# Interface Replacements in an Antibody Fv Designed Against a Bdellovibrionota Protein

The target was a polyhydroxyalkanoic acid system family protein from Bdellovibrionota.

Target sequence: MATYKRSIPIPGKTSAEIYDRISKAISKFQENDSGKFGKFDITTDAASKSVKLESSHVTADLQCMDGEVQLAGKLSFLASAFKSKIDSGINDWVAKAFQS

Starting Fv sequence: VH: EVQLVESGGGLVQPGGSLRLSCAASGFTSDYVIWHWVRQAPGKGLEWVAKIGVADGKTYYADSVKGRFTISADTSKNTAYLQMNSLRAEDTAVYYCSRWTIDDDDEESDYWGQGTLVTVSS VL: DIQMTQSPSSLSASVGDRVTITCRASQDTDLFVAWYQQKPGKAPKLLIYSDDILQSGVPSRFSGSRSGTDFTLTISSLQPEDFATYYCQQLQSYSPYTFGQGTKVEIK

Backbone model:
């Protein structure tokens, strides 16, 4: 699998605020099914403020930090070939998670 | 079962043009990579070109860059290779290959049987 | 471009032998390796994708592995139908794909 990394800025929020929003948004994501790249197994860790997502095509670790989320993951060949669509999907999801 | 059928090969003079087609049967997908691979007589495999259906991005081997153009028509589940300014060293069997995610959410590739292109005076 | 150096170029082995074919990538970057079998007059057939994942319908005697920039195809017990030429291919999403030069396996 190919390495995939992003740092997503979320200005003006602490790691705890970011983790709370991310974990709530992930609960809604799981309920509504994830789309093309399959269903994710999701594990959260409040103490470390981290989230792990796993599917057959994507694995990802999200680490919530002050003012940002660091995403480190692995992509299958076909998932990596369409990285720009994955990037856009993550951007849209983060934007929704930090609305209101 | 997915099948790929290449067509458009033949005998052509140096400097000529040919257009190869590769038609796939079976299901369609947004997550498809088409590529062309050629094999000169008695030689190994040489990758020629690829196109990603979802983003339309194309890539070419240096040996064909500027002379060959890959394209795809998703509505026809077909890829094409336009070959211009053909040279003797372009003589080969041309295979198409299609990488996709199948109905079982598994990655797979499929190959055609090849079409012969001969560039000779 | 990433070059794939495949070795050996040919080998002879007996039925039941363990056969190992190696490809080395010229760069330590994110890439995937696929392994193909090609018999005379036929199109290549995918055996292994994503370094070590066995394609459906391929016998379990075939396996792939990776150690850094070294990629290995292994046939645990060679069968008469395994006479063929084998190719590795690197697959990096935003660059040209490249093949190794091939390994011809001959059955004694």

All structures and binding effects described here were predicted by a model, and experiments might show something different.

## 1. HC Y31→F

Y31→F, in CDR-H1 of the heavy chain (HC; each chain is numbered sequentially), left the ranking essentially unchanged. The replacement removed a hydroxyl but kept the aromatic ring. Neither version could be placed reliably on the target, and the starting design remained the current lead.

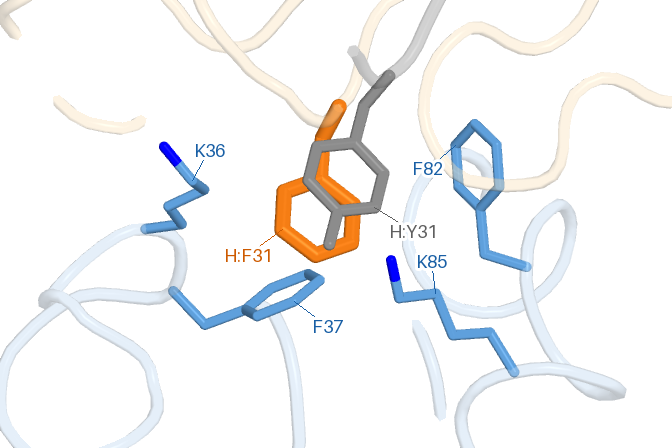
HC Y31→F with target K36, F37, F82 and K85, showing the old side chain in gray, the new one in orange and target residues in blue. Throughout, dashed lines are the polar contacts of just the one model drawn; a bond that most other predictions lack is treated as absent in the text.

## 2. LC S93→A

With S93→A in CDR-L3 of the light chain (LC), the design was about as likely to bind as before, by the model. The serine hydroxyl seemed to matter little while the binding position was unsettled, and the replacement was not kept.

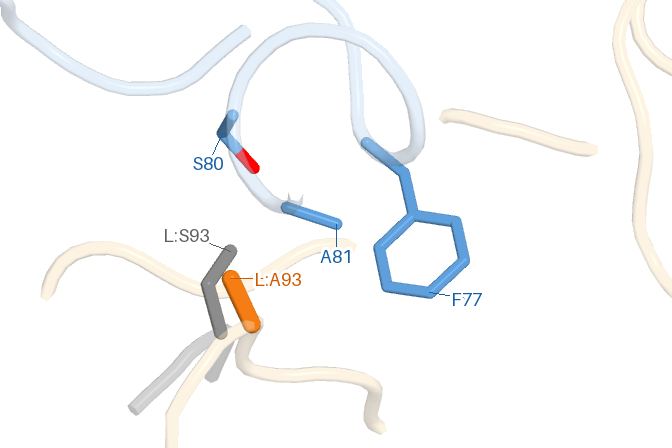
LC S93→A beside target F77, S80 and A81.

## 3. HC Y31→H and LC F32→L

Pairing HC Y31→H with LC F32→L in CDR-L1 ranked lower than the current lead. One ring became smaller and more polar, and the other gave way to a branched aliphatic chain. No dependable contacts were available to explain the decline.

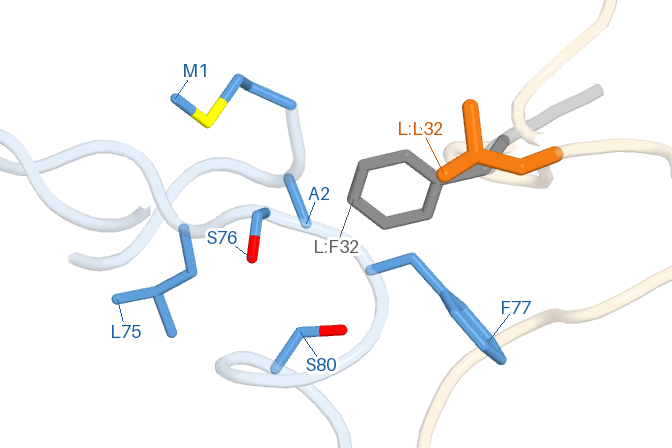
LC F32→L among target M1, A2, S76 and F77.

## 4. HC I33→A

HC I33→A, in CDR-H1, was expected to give a weaker binder. Although the docking remained uncertain, this lone replacement suggested that isoleucine's hydrophobic bulk was useful, either against the target or in supporting the loop.

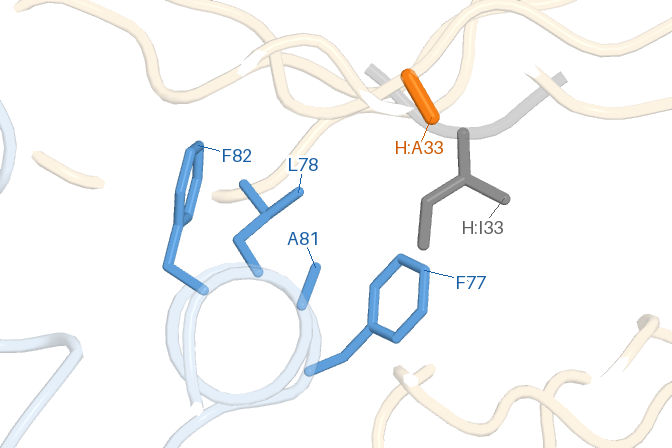
HC I33→A near target F77, L78, A81 and F82.

## 5. HC D55→L and HC I101→L

HC D55→L in CDR-H2 and HC I101→L in CDR-H3 together made binding less likely, by the model. The first removed a negative charge, while the second only moved a side-chain branch. Their effects could not be separated, and the complex stayed poorly defined.

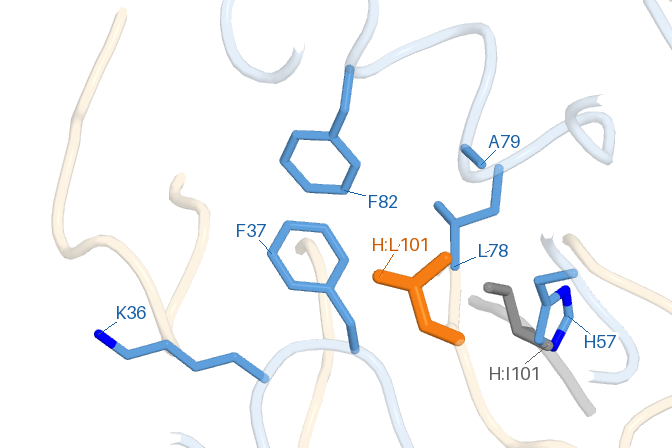
HC I101→L with target F37, H57, L78 and F82, the old binder superimposed on the new pose.

## 6. HC I33→T and LC F32→Y

The design carrying HC I33→T and LC F32→Y ranked lower. Both replacements brought hydroxyls to nonpolar positions. The result agreed with the preference for hydrophobic bulk at HC 33 inferred in step 4, but the placement was unreliable and the tyrosine could equally have been responsible.

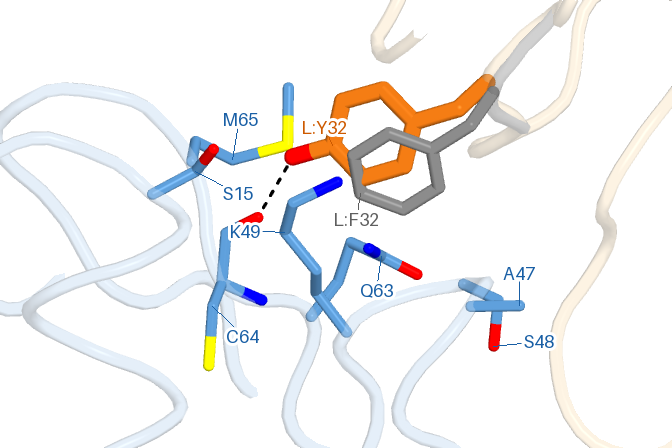
LC F32→Y with target S15, K49, Q63 and M65, the old binder overlaid on the new pose.

## 7. HC W99→I and LC F32→W

Combining HC W99→I in CDR-H3 with LC F32→W was expected to yield a weaker binder. One loop lost a large ring and another gained one, without a credible binding geometry emerging. Leucine, tyrosine and tryptophan at LC 32 had now all accompanied declines, though none had been tested alone.

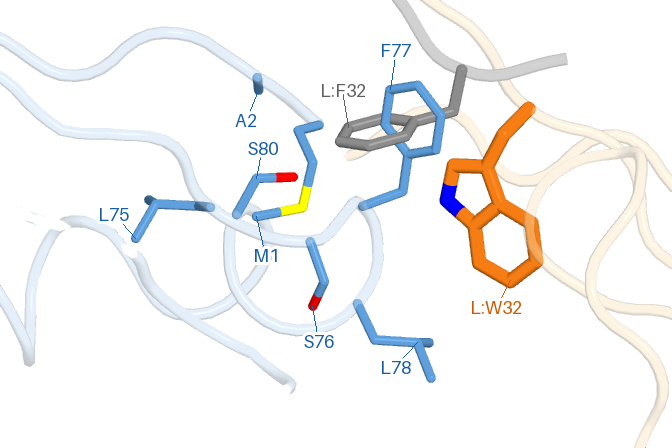
LC F32→W alongside target M1, A2, S76 and F77.

## 8. HC G52→R and HC D105→L

HC G52→R in CDR-H2, made with HC D105→L in CDR-H3, lowered the ranking. Adding a long cationic side chain and removing an acid made the loops less negative, but the modelled complex was too uncertain to show whether charge or size mattered.

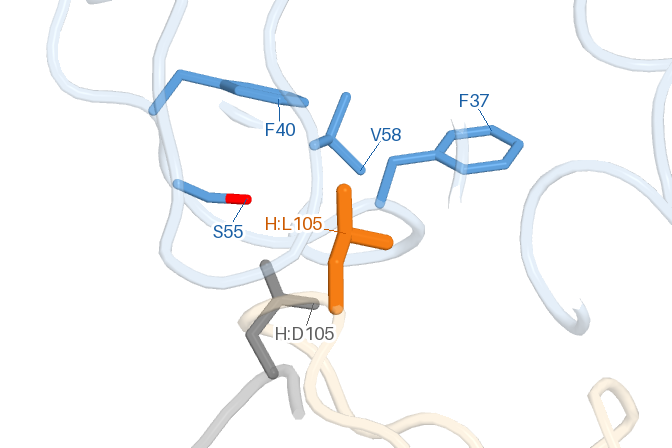
HC D105→L with target F37, F40, S55 and V58, the old binder aligned to the new pose.

## 9. HC D30→S and LC L91→I

After HC D30→S in CDR-H1 and LC L91→I in CDR-L3, the model judged binding less likely. The pair removed a charge and moved a branch closer to the backbone, with no trustworthy contacts to interpret. The starting design was still the current lead.

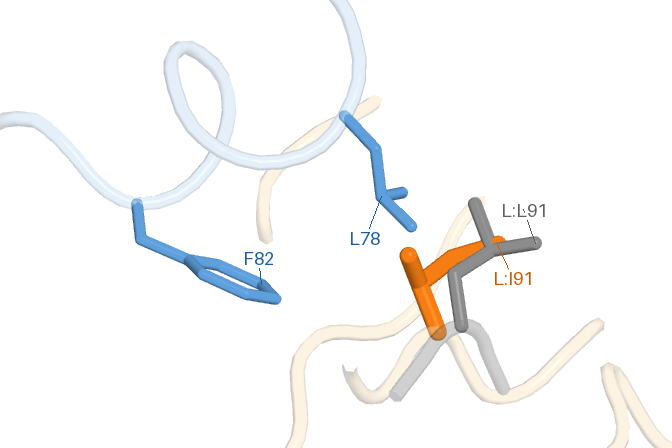
LC L91→I with target L78 and F82, the old binder superimposed on the new pose.

## 10. HC G52→L

HC G52→L ranked far higher and became the current lead. The Fv now took up a defined position, with the leucine resting against A81 and F82 on a target helix.

Glycine had offered no side chain to cover this methyl group and aromatic ring, so leucine plausibly supplied a missing hydrophobic anchor. Arginine had also added bulk in step 8, and the contrast suggested that nonpolar character mattered, although that step included a second replacement.

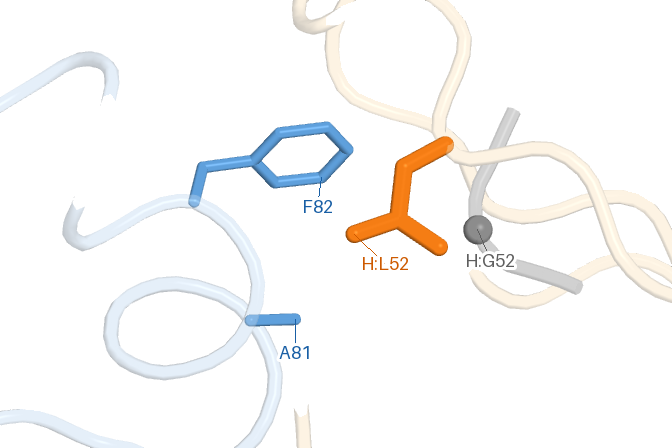
HC G52→L beside target A81 and F82.

## 11. HC D55→I and LC L31→I

Adding HC D55→I and, in CDR-L1, LC L31→I was expected to give a stronger binder, and both were carried forward. The aspartate had lain against target F82 and hydrogen-bonded to target S84. Isoleucine gave up that bond, kept the F82 contact and reached target K85. LC 31 made no lasting contact in either form.

Elsewhere, LC Y94 gained a hydrogen bond to the backbone of target S80 and contact with A81, while HC I101 parted from target L78 and LC F32 from target S80. Wider nonpolar coverage of the helix was a reasonable explanation, but neither replacement was isolated. Leucine at HC 55 had accompanied a decline in step 5, so any benefit may have depended on shape or on the rest of the design.

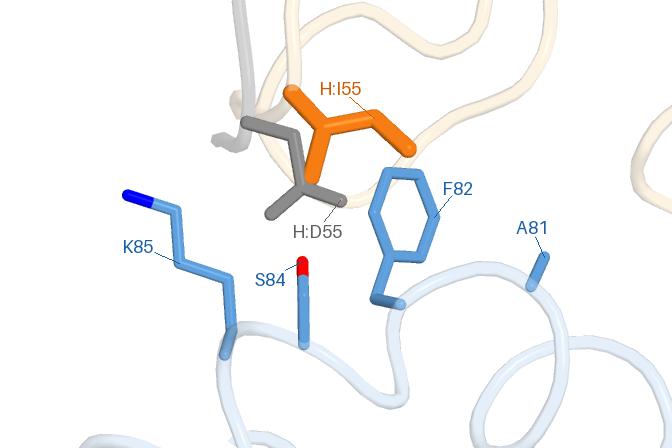
HC D55→I with target A81, F82, S84 and K85.

## 12. HC V32→A

HC V32→A, in CDR-H1, ranked below the current lead and was dropped. Valine and alanine each only grazed target F82, so the contacts did not explain the loss. The larger side chain may have helped hold the loop in shape.

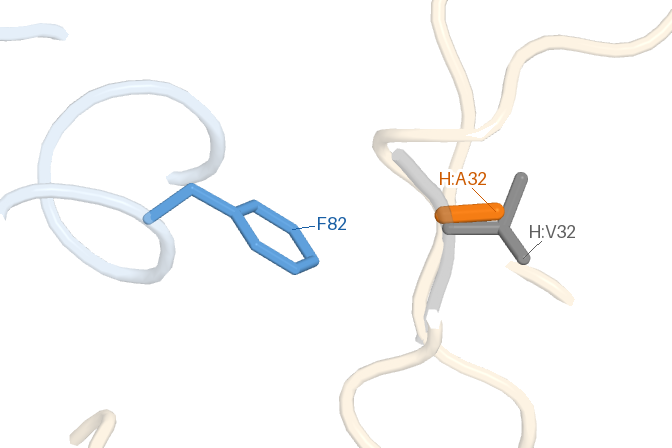
HC V32→A near target F82.

## 13. HC D109→E and LC Y97→W

HC D109→E in CDR-H3 and LC Y97→W in CDR-L3 made binding more likely, by the model, and this design became the current lead. Where tyrosine had merely brushed target F77, tryptophan packed against it. Neither acid at HC 109 engaged the target consistently, and HC E107 lost a hydrogen bond to target H57.

The broader indole ring probably buried more of target F77, though an indirect contribution from the glutamate could not be excluded.

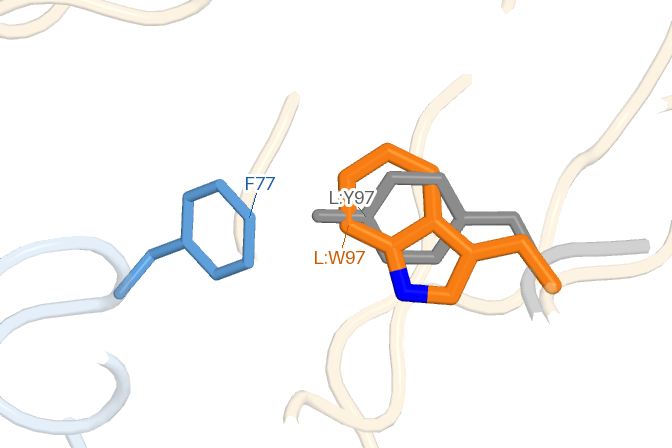
LC Y97→W next to target F77.

## 14. HC Y31→M and HC A54→L

HC Y31→M together with HC A54→L in CDR-H2 was expected to produce a weaker binder, and neither was kept. Tyrosine had spanned target K36, F37, F82 and K85, whereas methionine retained only F82. Leucine added target K85 to alanine's contact with F82.

HC I101 also lost contact with target F37, LC F32 with target S76, and LC Y94 its bond to the backbone of target S80. The leucine's extra reach may not have made up for the missing ring, or may itself have shifted the interface.

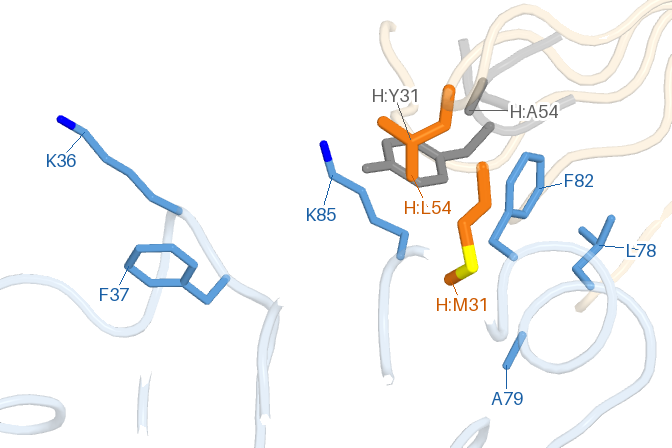
HC Y31→M and HC A54→L among target K36, F37, F82 and K85.

## 15. HC Y31→D

HC Y31→D ranked lower, leaving the current lead in place. Aspartate formed a salt bridge with target K85 and still touched F37, but lost tyrosine's contacts with K36 and F82. LC F32 also separated from target A2 and S76.

The charge pair was apparently worth less than a broad ring lying among phenylalanines and lysine stems. This reading fitted the neutral result for phenylalanine and the declines in the pairs containing histidine or methionine.

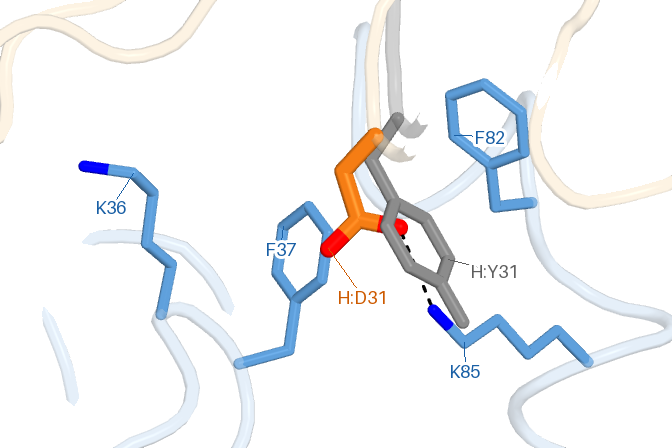
HC Y31→D with target K36, F37, F82 and K85.

## The resulting design

The best design overall came from step 13 and carried HC G52→L, D55→I and D109→E with LC L31→I and Y97→W. It ranked far higher than the start, although its interface was predicted with only moderate confidence.

Final Fv sequence: VH: EVQLVESGGGLVQPGGSLRLSCAASGFTSDYVIWHWVRQAPGKGLEWVAKILVAIGKTYYADSVKGRFTISADTSKNTAYLQMNSLRAEDTAVYYCSRWTIDDDDEESEYWGQGTLVTVSS VL: DIQMTQSPSSLSASVGDRVTITCRASQDTDIFVAWYQQKPGKAPKLLIYSDDILQSGVPSRFSGSRSGTDFTLTISSLQPEDFATYYCQQLQSYSPWTFGQGTKVEIK

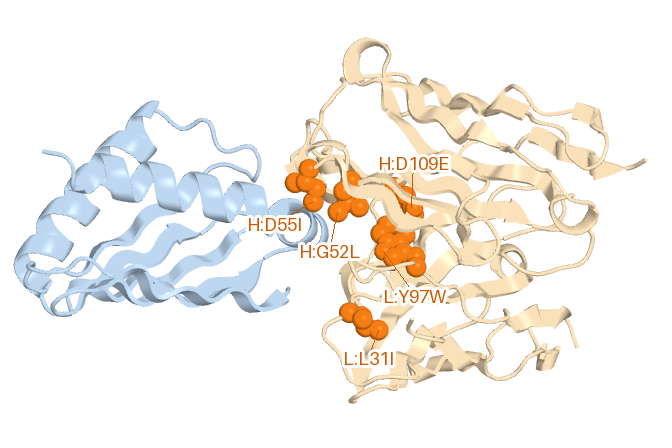
The whole final complex, with the target in pale blue, the binder in pale orange and side chains that differ from the start as orange spheres.

## What the predictions favored

The predictions favored nonpolar coverage of the target helix from F77 to K85. The clearest gain came from leucine at HC 52, against target A81 and F82. Around it, the preferred design had a broad aromatic ring at HC 31, isoleucines at HC 33 and 55, and alanine at HC 54. Target F77 was surrounded by large hydrophobic side chains from HC W99 and LC F32, L91 and W97, although these positions were varied only in pairs.

Beyond this core, HC I101 met target F37 and H57. Polar side chains supplied hydrogen bonds, from HC D105 to target S56 and H57, HC E107 to target S76 and the L78 backbone, and LC Y94 to the backbone of target S80 and A81.

The predictions disfavored trimming HC V32 or I33 to alanine and trading the ring at HC 31 for a charge. Losing an individual hydrogen bond, by contrast, was tolerated in steps that added packing against the helix.